# What a DUF2935 protein asks of a nanobody

Our target is a DUF2935 domain-containing protein from Clostridia.

Target sequence: MYCFTYASSYDCVFNELILWSDISSEHPIVAKTLADLSGKKLSKDIEEKLNSFQRDFADFKKKVVQTREQLVYNQYYRNDIGGELRKLISEFLIMDEKFLKFIEELKKVAPEDKVWQTLMGHFIEEQTFMKKLFEDLKLQMD

Starting binder, a nanobody, numbered sequentially along the chain shown rather than by an antibody scheme: QVQLQESGGGLVQAGGSLRLSCAASGNPFGFLYMGWYRQAPGKEREFVAAITLFGSTAYADSVKGRFTISRDNAKNTVYLQMNSLKPEDTAVYYCASGVRRYWGQGTQVTVSS

Computed backbone of the complex, before any changes:
Amino acid sequence: MYCFTYASSYDCVFNELILWSDISSEHPIVAKTLADLSGKKLSKDIEEKLNSFQRDFADFKKKVVQTREQLVYNQYYRNDIGGELRKLISEFLIMDEKFLKFIEELKKVAPEDKVWQTLMGHFIEEQTFMKKLFEDLKLQMD
Amino acid sequence: QVQLQESGGGLVQAGGSLRLSCAASGNPFGFLYMGWYRQAPGKEREFVAAITLFGSTAYADSVKGRFTISRDNAKNTVYLQMNSLKPEDTAVYYCASGVRRYWGQGTQVTVSS
């Protein structure tokens, strides 16, 4: 089950973290693909940051899955599921904040390219929606 | 800025199959990932399935193994193949963007016993 507006269970929060870490890891790939197809030369620094964000979000997904599995296997830790989710959400929000700042750098790569700017705008919209979602979900964790 | 149109709903007997479609149009960056949600009368809208641009999928536990989400990026269309349908699957099914900002009008699925 996924959370629609509010946390209905801890399982819905785990599912949101997994989904949004997948989405977030795909954004750097979409940006690189558009740059390549449109003949833009990304600086080495920009490319390295894109690759780093992709890996960091993909690794975070693995961490969420592993944490969920450990809490299922180890019923002694079940009493702190809310605490573990708060930690995961806090980590994800930090990653998102860094990525949102980096998207502002990406916008400067092609300031007059309307297609590029439209893509960056959708990344900002999606990552900002995610930020608000997880801020609200975090408040619901014990 | 994004329009979503569902189709393929209808009446089917328990154990039957249906295939829902969601055609997306407008700004292509507004539907990079898509999801299916459903709402039974008197109940909250609930998640069914989601798919990312590159094909990663997620399913509600109640439908896992019976439902399959897929996409055709060339047609900007997302599908929900629903097999082994149960009366509990009766609902209006909605297509939504990944940020749940854009929604279709819904398509009714009714599963008779």

Every structure and every binding outcome here comes from computational prediction, not from a laboratory measurement.

## CDR1 and CDR2, around H122 and E26

The first candidate carries three substitutions: N27V and F29Y in CDR1, and T52H in CDR2. It comes out far behind in the prediction, so the starting design stays. In that design, the binder's N27 hydrogen-bonds to the target's H122, F29 packs against V115, T118, L119 and H122, and T52 hydrogen-bonds to E26. The candidate has no reliable modelled placement, so its new contacts can't be read. One plausible factor is that valine's side chain cannot hydrogen-bond to H122, but the three changes are not separated.

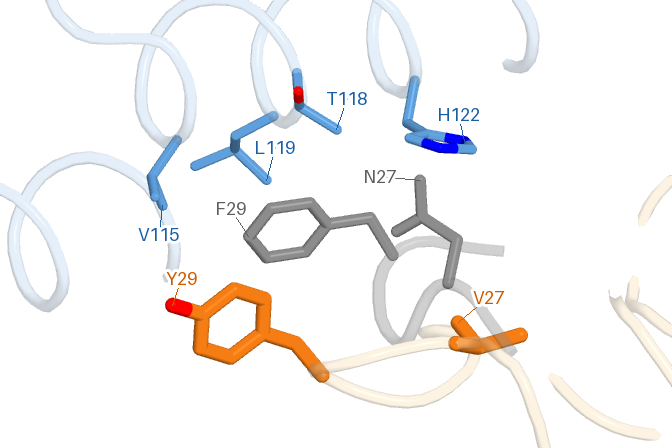
Close-up of N27V and F29Y near target residues V115, T118, L119 and H122, laid onto the earlier design's pose, with the old side chains gray, the new ones orange and the target blue. Here and below, any dashes link polar atoms that lie close in one sampled model; the text follows the consensus of the predictions, so the two can differ.

Next come L32I in CDR1, T52L in CDR2 and R101K in CDR3, again on the starting design. This candidate ranks worse in the calculation and is set aside. Before the change, L32 only grazes the target's E126, T52 holds E26, and R101 forms a salt bridge with E125. Again the model gives no trustworthy pose. Lysine keeps the positive charge at 101, so the loss of a polar group at 52 may be the more telling change, though this candidate alone cannot show it.

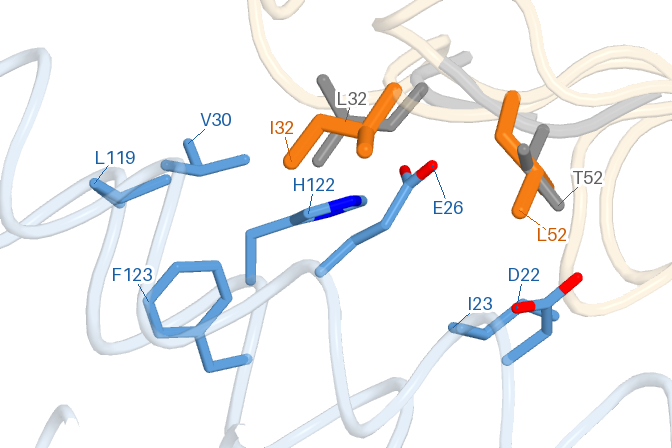
Close-up of L32I and T52L, with target residues D22, I23, E26, V30, L119, H122 and F123.

Now T52L by itself. The calculation disfavors it, and the starting design remains the best design so far. This time there is a pose to read: L52 packs against the target's D22, I23 and E26, but the hydrogen bond to E26 is gone. Elsewhere, the binder's A58 lets go of Y2. Leucine's side chain cannot hydrogen-bond, which probably leaves the charged E26 less well satisfied.

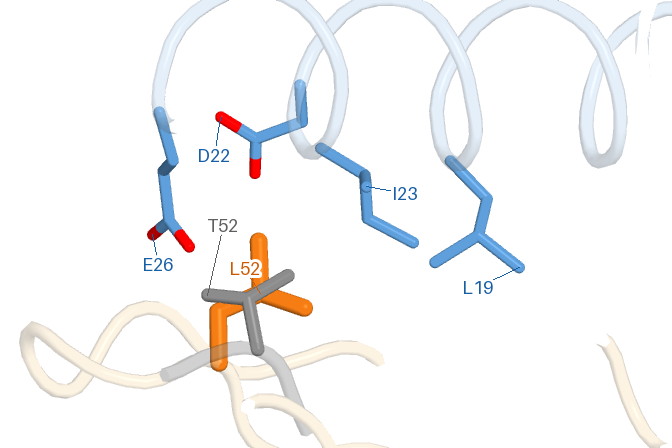
Close-up of T52L, with target residues L19, D22, I23 and E26.

We return to CDR1 for a single substitution, N27D. It earns a predicted gain, and becomes the best design so far. Both the old asparagine and the new aspartate hydrogen-bond to the target's H122. The likely difference is charge: aspartate is negative, and histidine can carry a positive charge. Other contacts shift too, as S56 now packs on D22, F54 loses V30, and the binder's D61 sits near the like-charged D11.

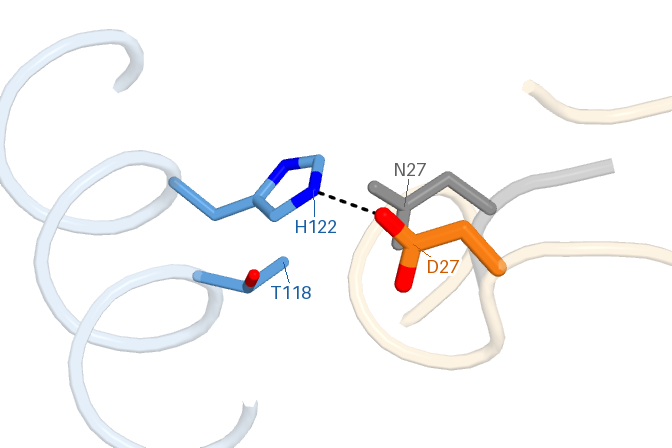
Close-up of N27D, with target residues T118 and H122.

On that design we try G30Y in CDR1, F54L in CDR2 and R101L in CDR3. The modelled interaction gets much weaker, and the N27D design stands. Y30 packs on H122, which G30 barely reached, and L54 still packs on the target's E26 and I29. But the backbone hydrogen bonds to E26 from residues 53 and 54 disappear, as does the one from F29 to H122. L101 also loses the salt bridge with E125. An uncharged leucine is a poor replacement there, which may be part of the cost.

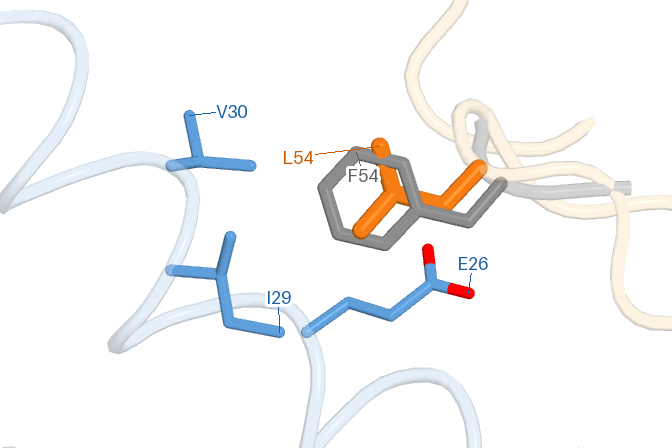
Close-up of F54L, with target residues E26, I29 and V30.

## CDR3, beside E125 and F4

Here the substitutions are A58I in CDR2, with V99Y and R101Y in CDR3. The candidate comes out behind in the prediction, so nothing is carried forward. I58 gains packing on the target's Y2, I18 and L19, and Y99 packs on W20, E126 and F129. Y101, however, has no steady contact where R101 had its salt bridge with E125. Losing that charge pairing may outweigh the added packing, although the three effects remain entangled.

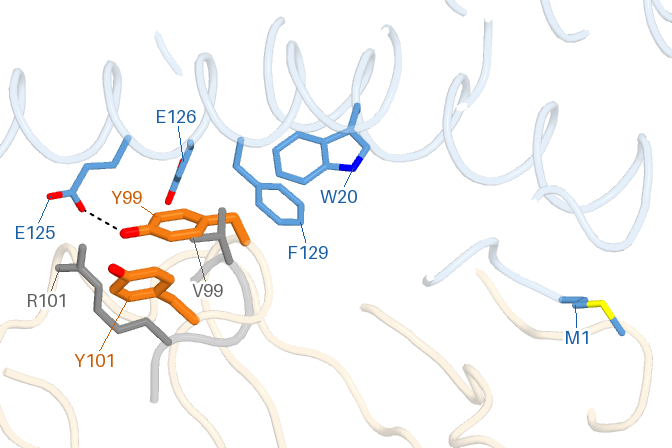
Close-up of V99Y and R101Y, with target residues M1, W20, E125, E126 and F129.

A smaller change follows: G30S, in CDR1. It ranks worse, and the best design so far is unchanged. Glycine and serine both only brush the target's H122, and the one listed difference is that F54 regains packing on V30. These contacts don't explain the loss.

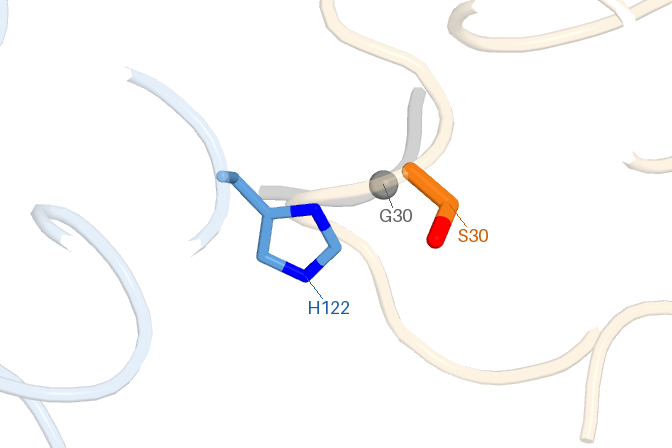
Close-up of G30S, with target residue H122.

In CDR3, the next candidate has R100K. The calculation places it about level, so the N27D design is kept. R100 packs on the target's F4 and F129, while K100 keeps only F4. Both side chains are long and positively charged, which may be why so little changes.

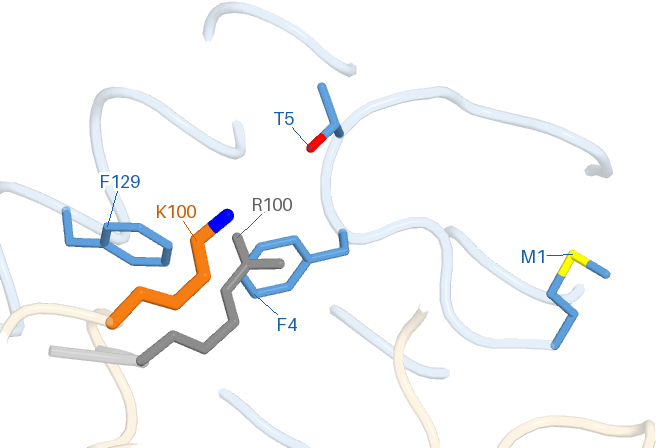
Close-up of R100K, with target residues M1, F4, T5 and F129.

## CDR2, along the helix from D22 to V30

This candidate combines D27N in CDR1 with T52S and F54L in CDR2. It is disfavored by the calculation and goes no further. N27 and S52 retain their hydrogen bonds to the target's H122 and E26. L54 keeps its packing, but the backbone hydrogen bonds to E26 from residues 53 and 54 are lost, even as S56 gains a hydrogen bond to the same glutamate. Giving up the negative charge at 27 may contribute, in keeping with the earlier N27D result, but the combination doesn't prove it.

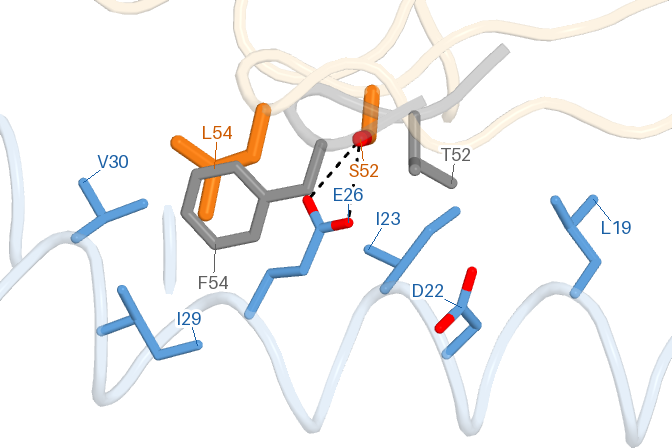
Close-up of T52S and F54L, with target residues L19, D22, I23, E26, I29 and V30.

What about G30Y alone? It ranks worse, and is not adopted. Y30 does pack on the target's H122, while F29 loses its backbone hydrogen bond to that same residue. Since serine also fared worse here, this spot may simply have little tolerance for a side chain.

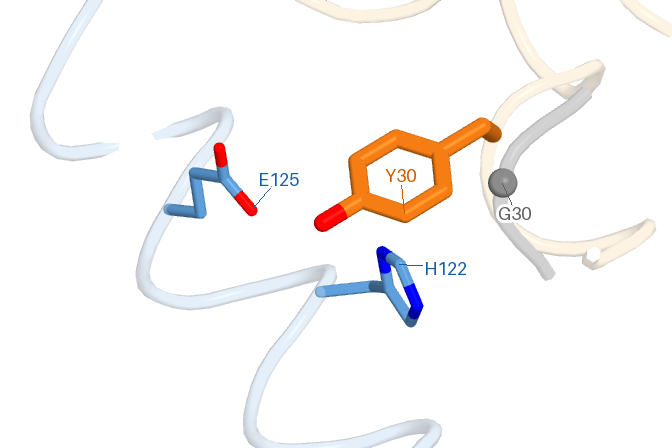
Close-up of G30Y, with target residues H122 and E125.

Three substitutions come together next: S56R and A58Y in CDR2, and R101K in CDR3. The modelled interaction gets stronger, and all three join N27D in the best design so far. R56 forms a salt bridge with the target's D22, where S56 made a hydrogen bond. Y58 packs on L19 and D22 and hydrogen-bonds to D22, where A58 had no steady contact. K101 maintains the salt bridge with E125. More charge and polarity facing D22 is a reasonable explanation, but the gain belongs to the set.

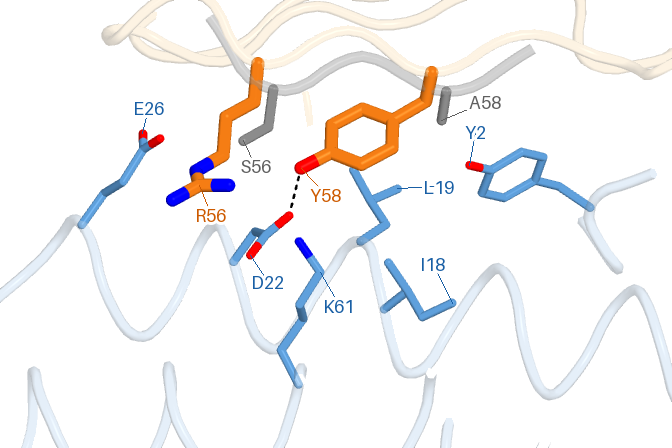
Close-up of S56R and A58Y, with target residues Y2, I18, L19, D22, E26 and K61.

Building on that set, we take Y33F in CDR1, R56P in CDR2 and G98Y in CDR3. This one falls far behind in the prediction and is dropped. Y98 adds packing on the target's L19, W20 and I23. Against that, F33 can no longer hydrogen-bond to E126, and P56 barely meets D22, with no salt bridge. The loss of polar and charged partners for these acidic residues probably matters, though no single change can be blamed.

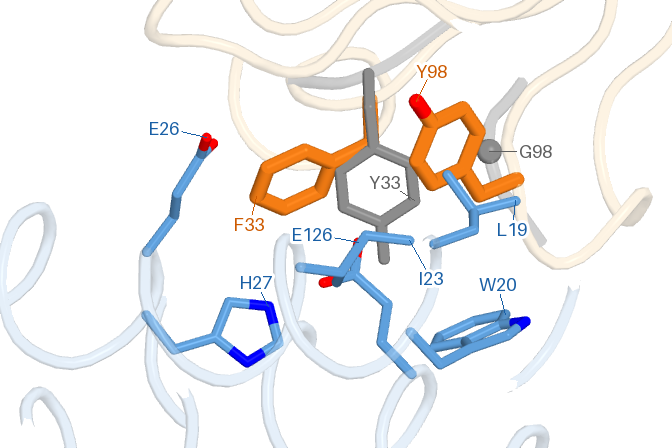
Close-up of Y33F and G98Y, with target residues L19, W20, I23, E26, H27 and E126.

## CDR3 against F129, with CDR1 and CDR2 in support

We now combine F54L in CDR2 with V99G and R100K in CDR3. The prediction sees no real difference, and the best design so far stays in place. L54 gains a backbone hydrogen bond to the target's E26 but gives up V30. G99 only skims E126 and F129, where V99 packed. K100 loses the salt bridge with E16 and the hydrogen bond to the backbone of F4. Gains and losses may roughly cancel.

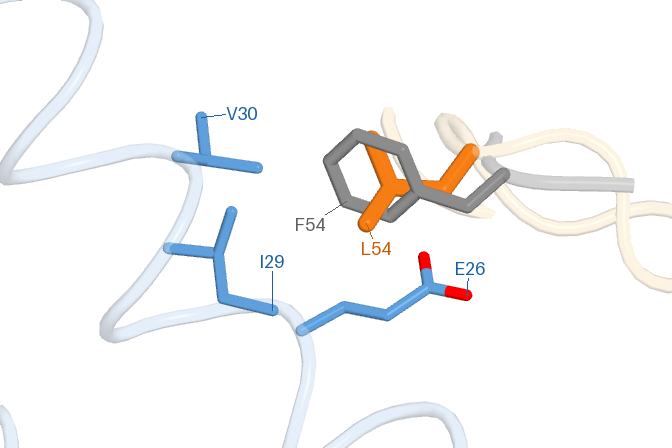
Close-up of F54L, with target residues E26, I29 and V30.

Then F29R in CDR1, with T52S and Y59F in CDR2. The result is a large predicted loss, and none of it is kept. F29 had been packing against the target's V115, T118, L119 and H122, T52 had been bonded to E26, and Y59 had barely touched Y2. No dependable pose emerges for the candidate. A charged arginine is a poor match for the largely nonpolar surroundings of F29, which may be one reason.

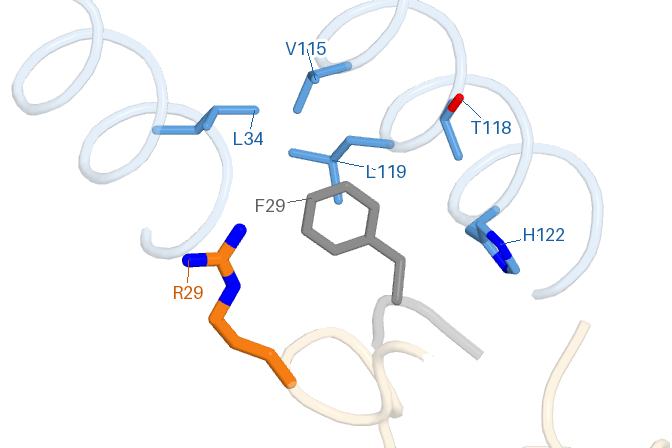
Close-up of F29R near target residues L34, V115, T118, L119 and H122, laid onto the earlier design's pose.

R100K returns, alone, on the improved design. This time it comes out behind, and R100 is retained. Here arginine has a salt bridge with the target's E16 and a hydrogen bond to the backbone of F4, whereas lysine only grazes F4 and F129. Arginine can form more hydrogen bonds than lysine, which may count for more in this design than it did before.

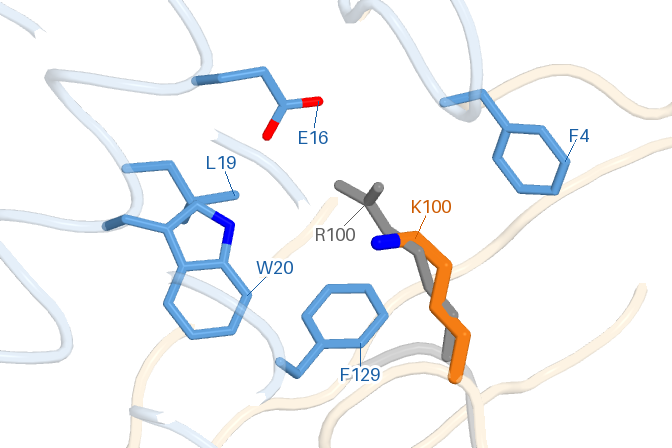
Close-up of R100K, with target residues F4, E16, L19, W20 and F129.

V99G also gets its own test. It takes a predicted loss, and V99 remains. The valine packs on the target's W20, E126 and F129, while the glycine barely reaches them. Y33 also loses its hydrogen bond to E126. With no side chain, glycine offers little to pack, a likely cost when nothing else changes.

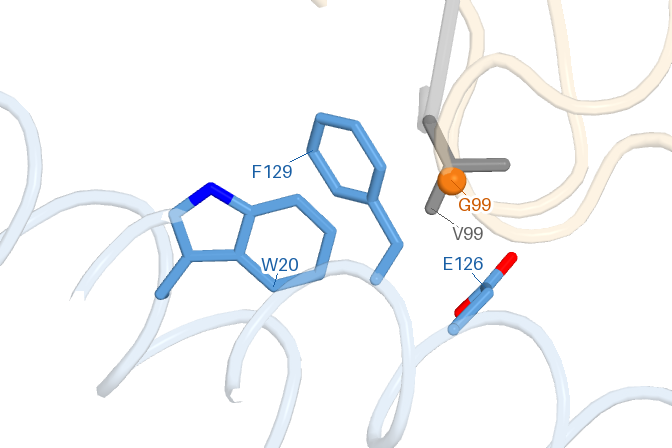
Close-up of V99G, with target residues W20, E126 and F129.

Our next candidate joins L53Y and F54L in CDR2 to V99G in CDR3. It is favored by the calculation, and all three substitutions enter the best design so far. Y53 packs on the target's V30, and residues 53 and 54 both make backbone hydrogen bonds to E26. L54 still packs on E26 and I29. G99 again loses its packing, and Y33 its hydrogen bond to E126. Tyrosine's larger aromatic surface may help offset those losses, but L53Y and F54L were never tested alone.

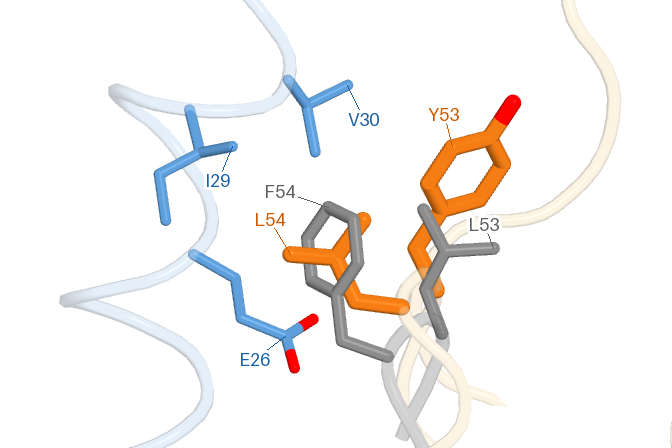
Close-up of L53Y and F54L, with target residues E26, I29 and V30.

That last candidate is the overall best, predicted to be far better than the start. It carries N27D, L53Y, F54L, S56R, A58Y, V99G and R101K.

Final binder sequence: QVQLQESGGGLVQAGGSLRLSCAASGDPFGFLYMGWYRQAPGKEREFVAAITYLGRTYYADSVKGRFTISRDNAKNTVYLQMNSLKPEDTAVYYCASGGRKYWGQGTQVTVSS

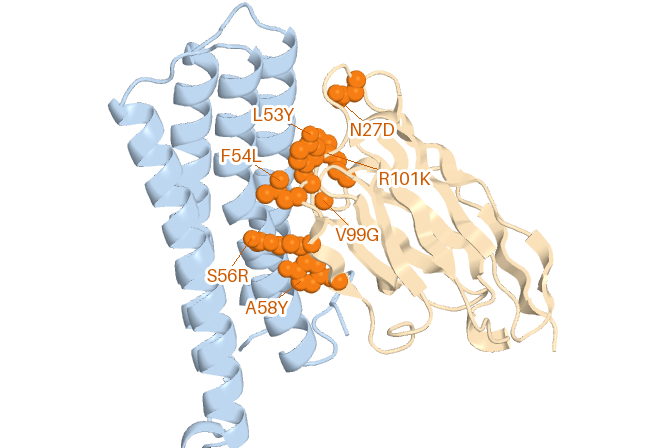
The whole final complex, with the target pale blue, the binder pale orange, and the side chains that differ from the start shown as orange spheres.

## What this target wants from a binder

The predictions favor a binder that answers this target's acidic residues with polar or positive side chains. At 52, threonine suits E26, and leucine alone ranks worse. At 56 and 58, arginine and tyrosine both engage D22, though their benefit was seen only in company. At 100, arginine is the safer choice: lysine matches it in one background and trails in another. At 101, a positive charge looks sensible beside E125, but the evidence is all from combinations, and the final model shows Y102 making that contact instead.

H122 calls for something different. Aspartate at 27 is favored over asparagine, and F29 supplies aromatic packing on T118, L119 and H122. Both replacements of F29 came in combinations that fared far worse, so keeping it is prudent rather than proven. Glycine at 30 is best left alone, since serine and tyrosine each rank worse.

Around the edges, the framework's Y37, R45, F47 and W103 cover the target's Y2 and F4, and tyrosine at 53 meets V30. Position 99 carries a caution: glycine ranks worse alone, yet belongs to the best combination. So avoid trading a charge or hydrogen bond for packing alone, and judge each substitution in the design that will carry it.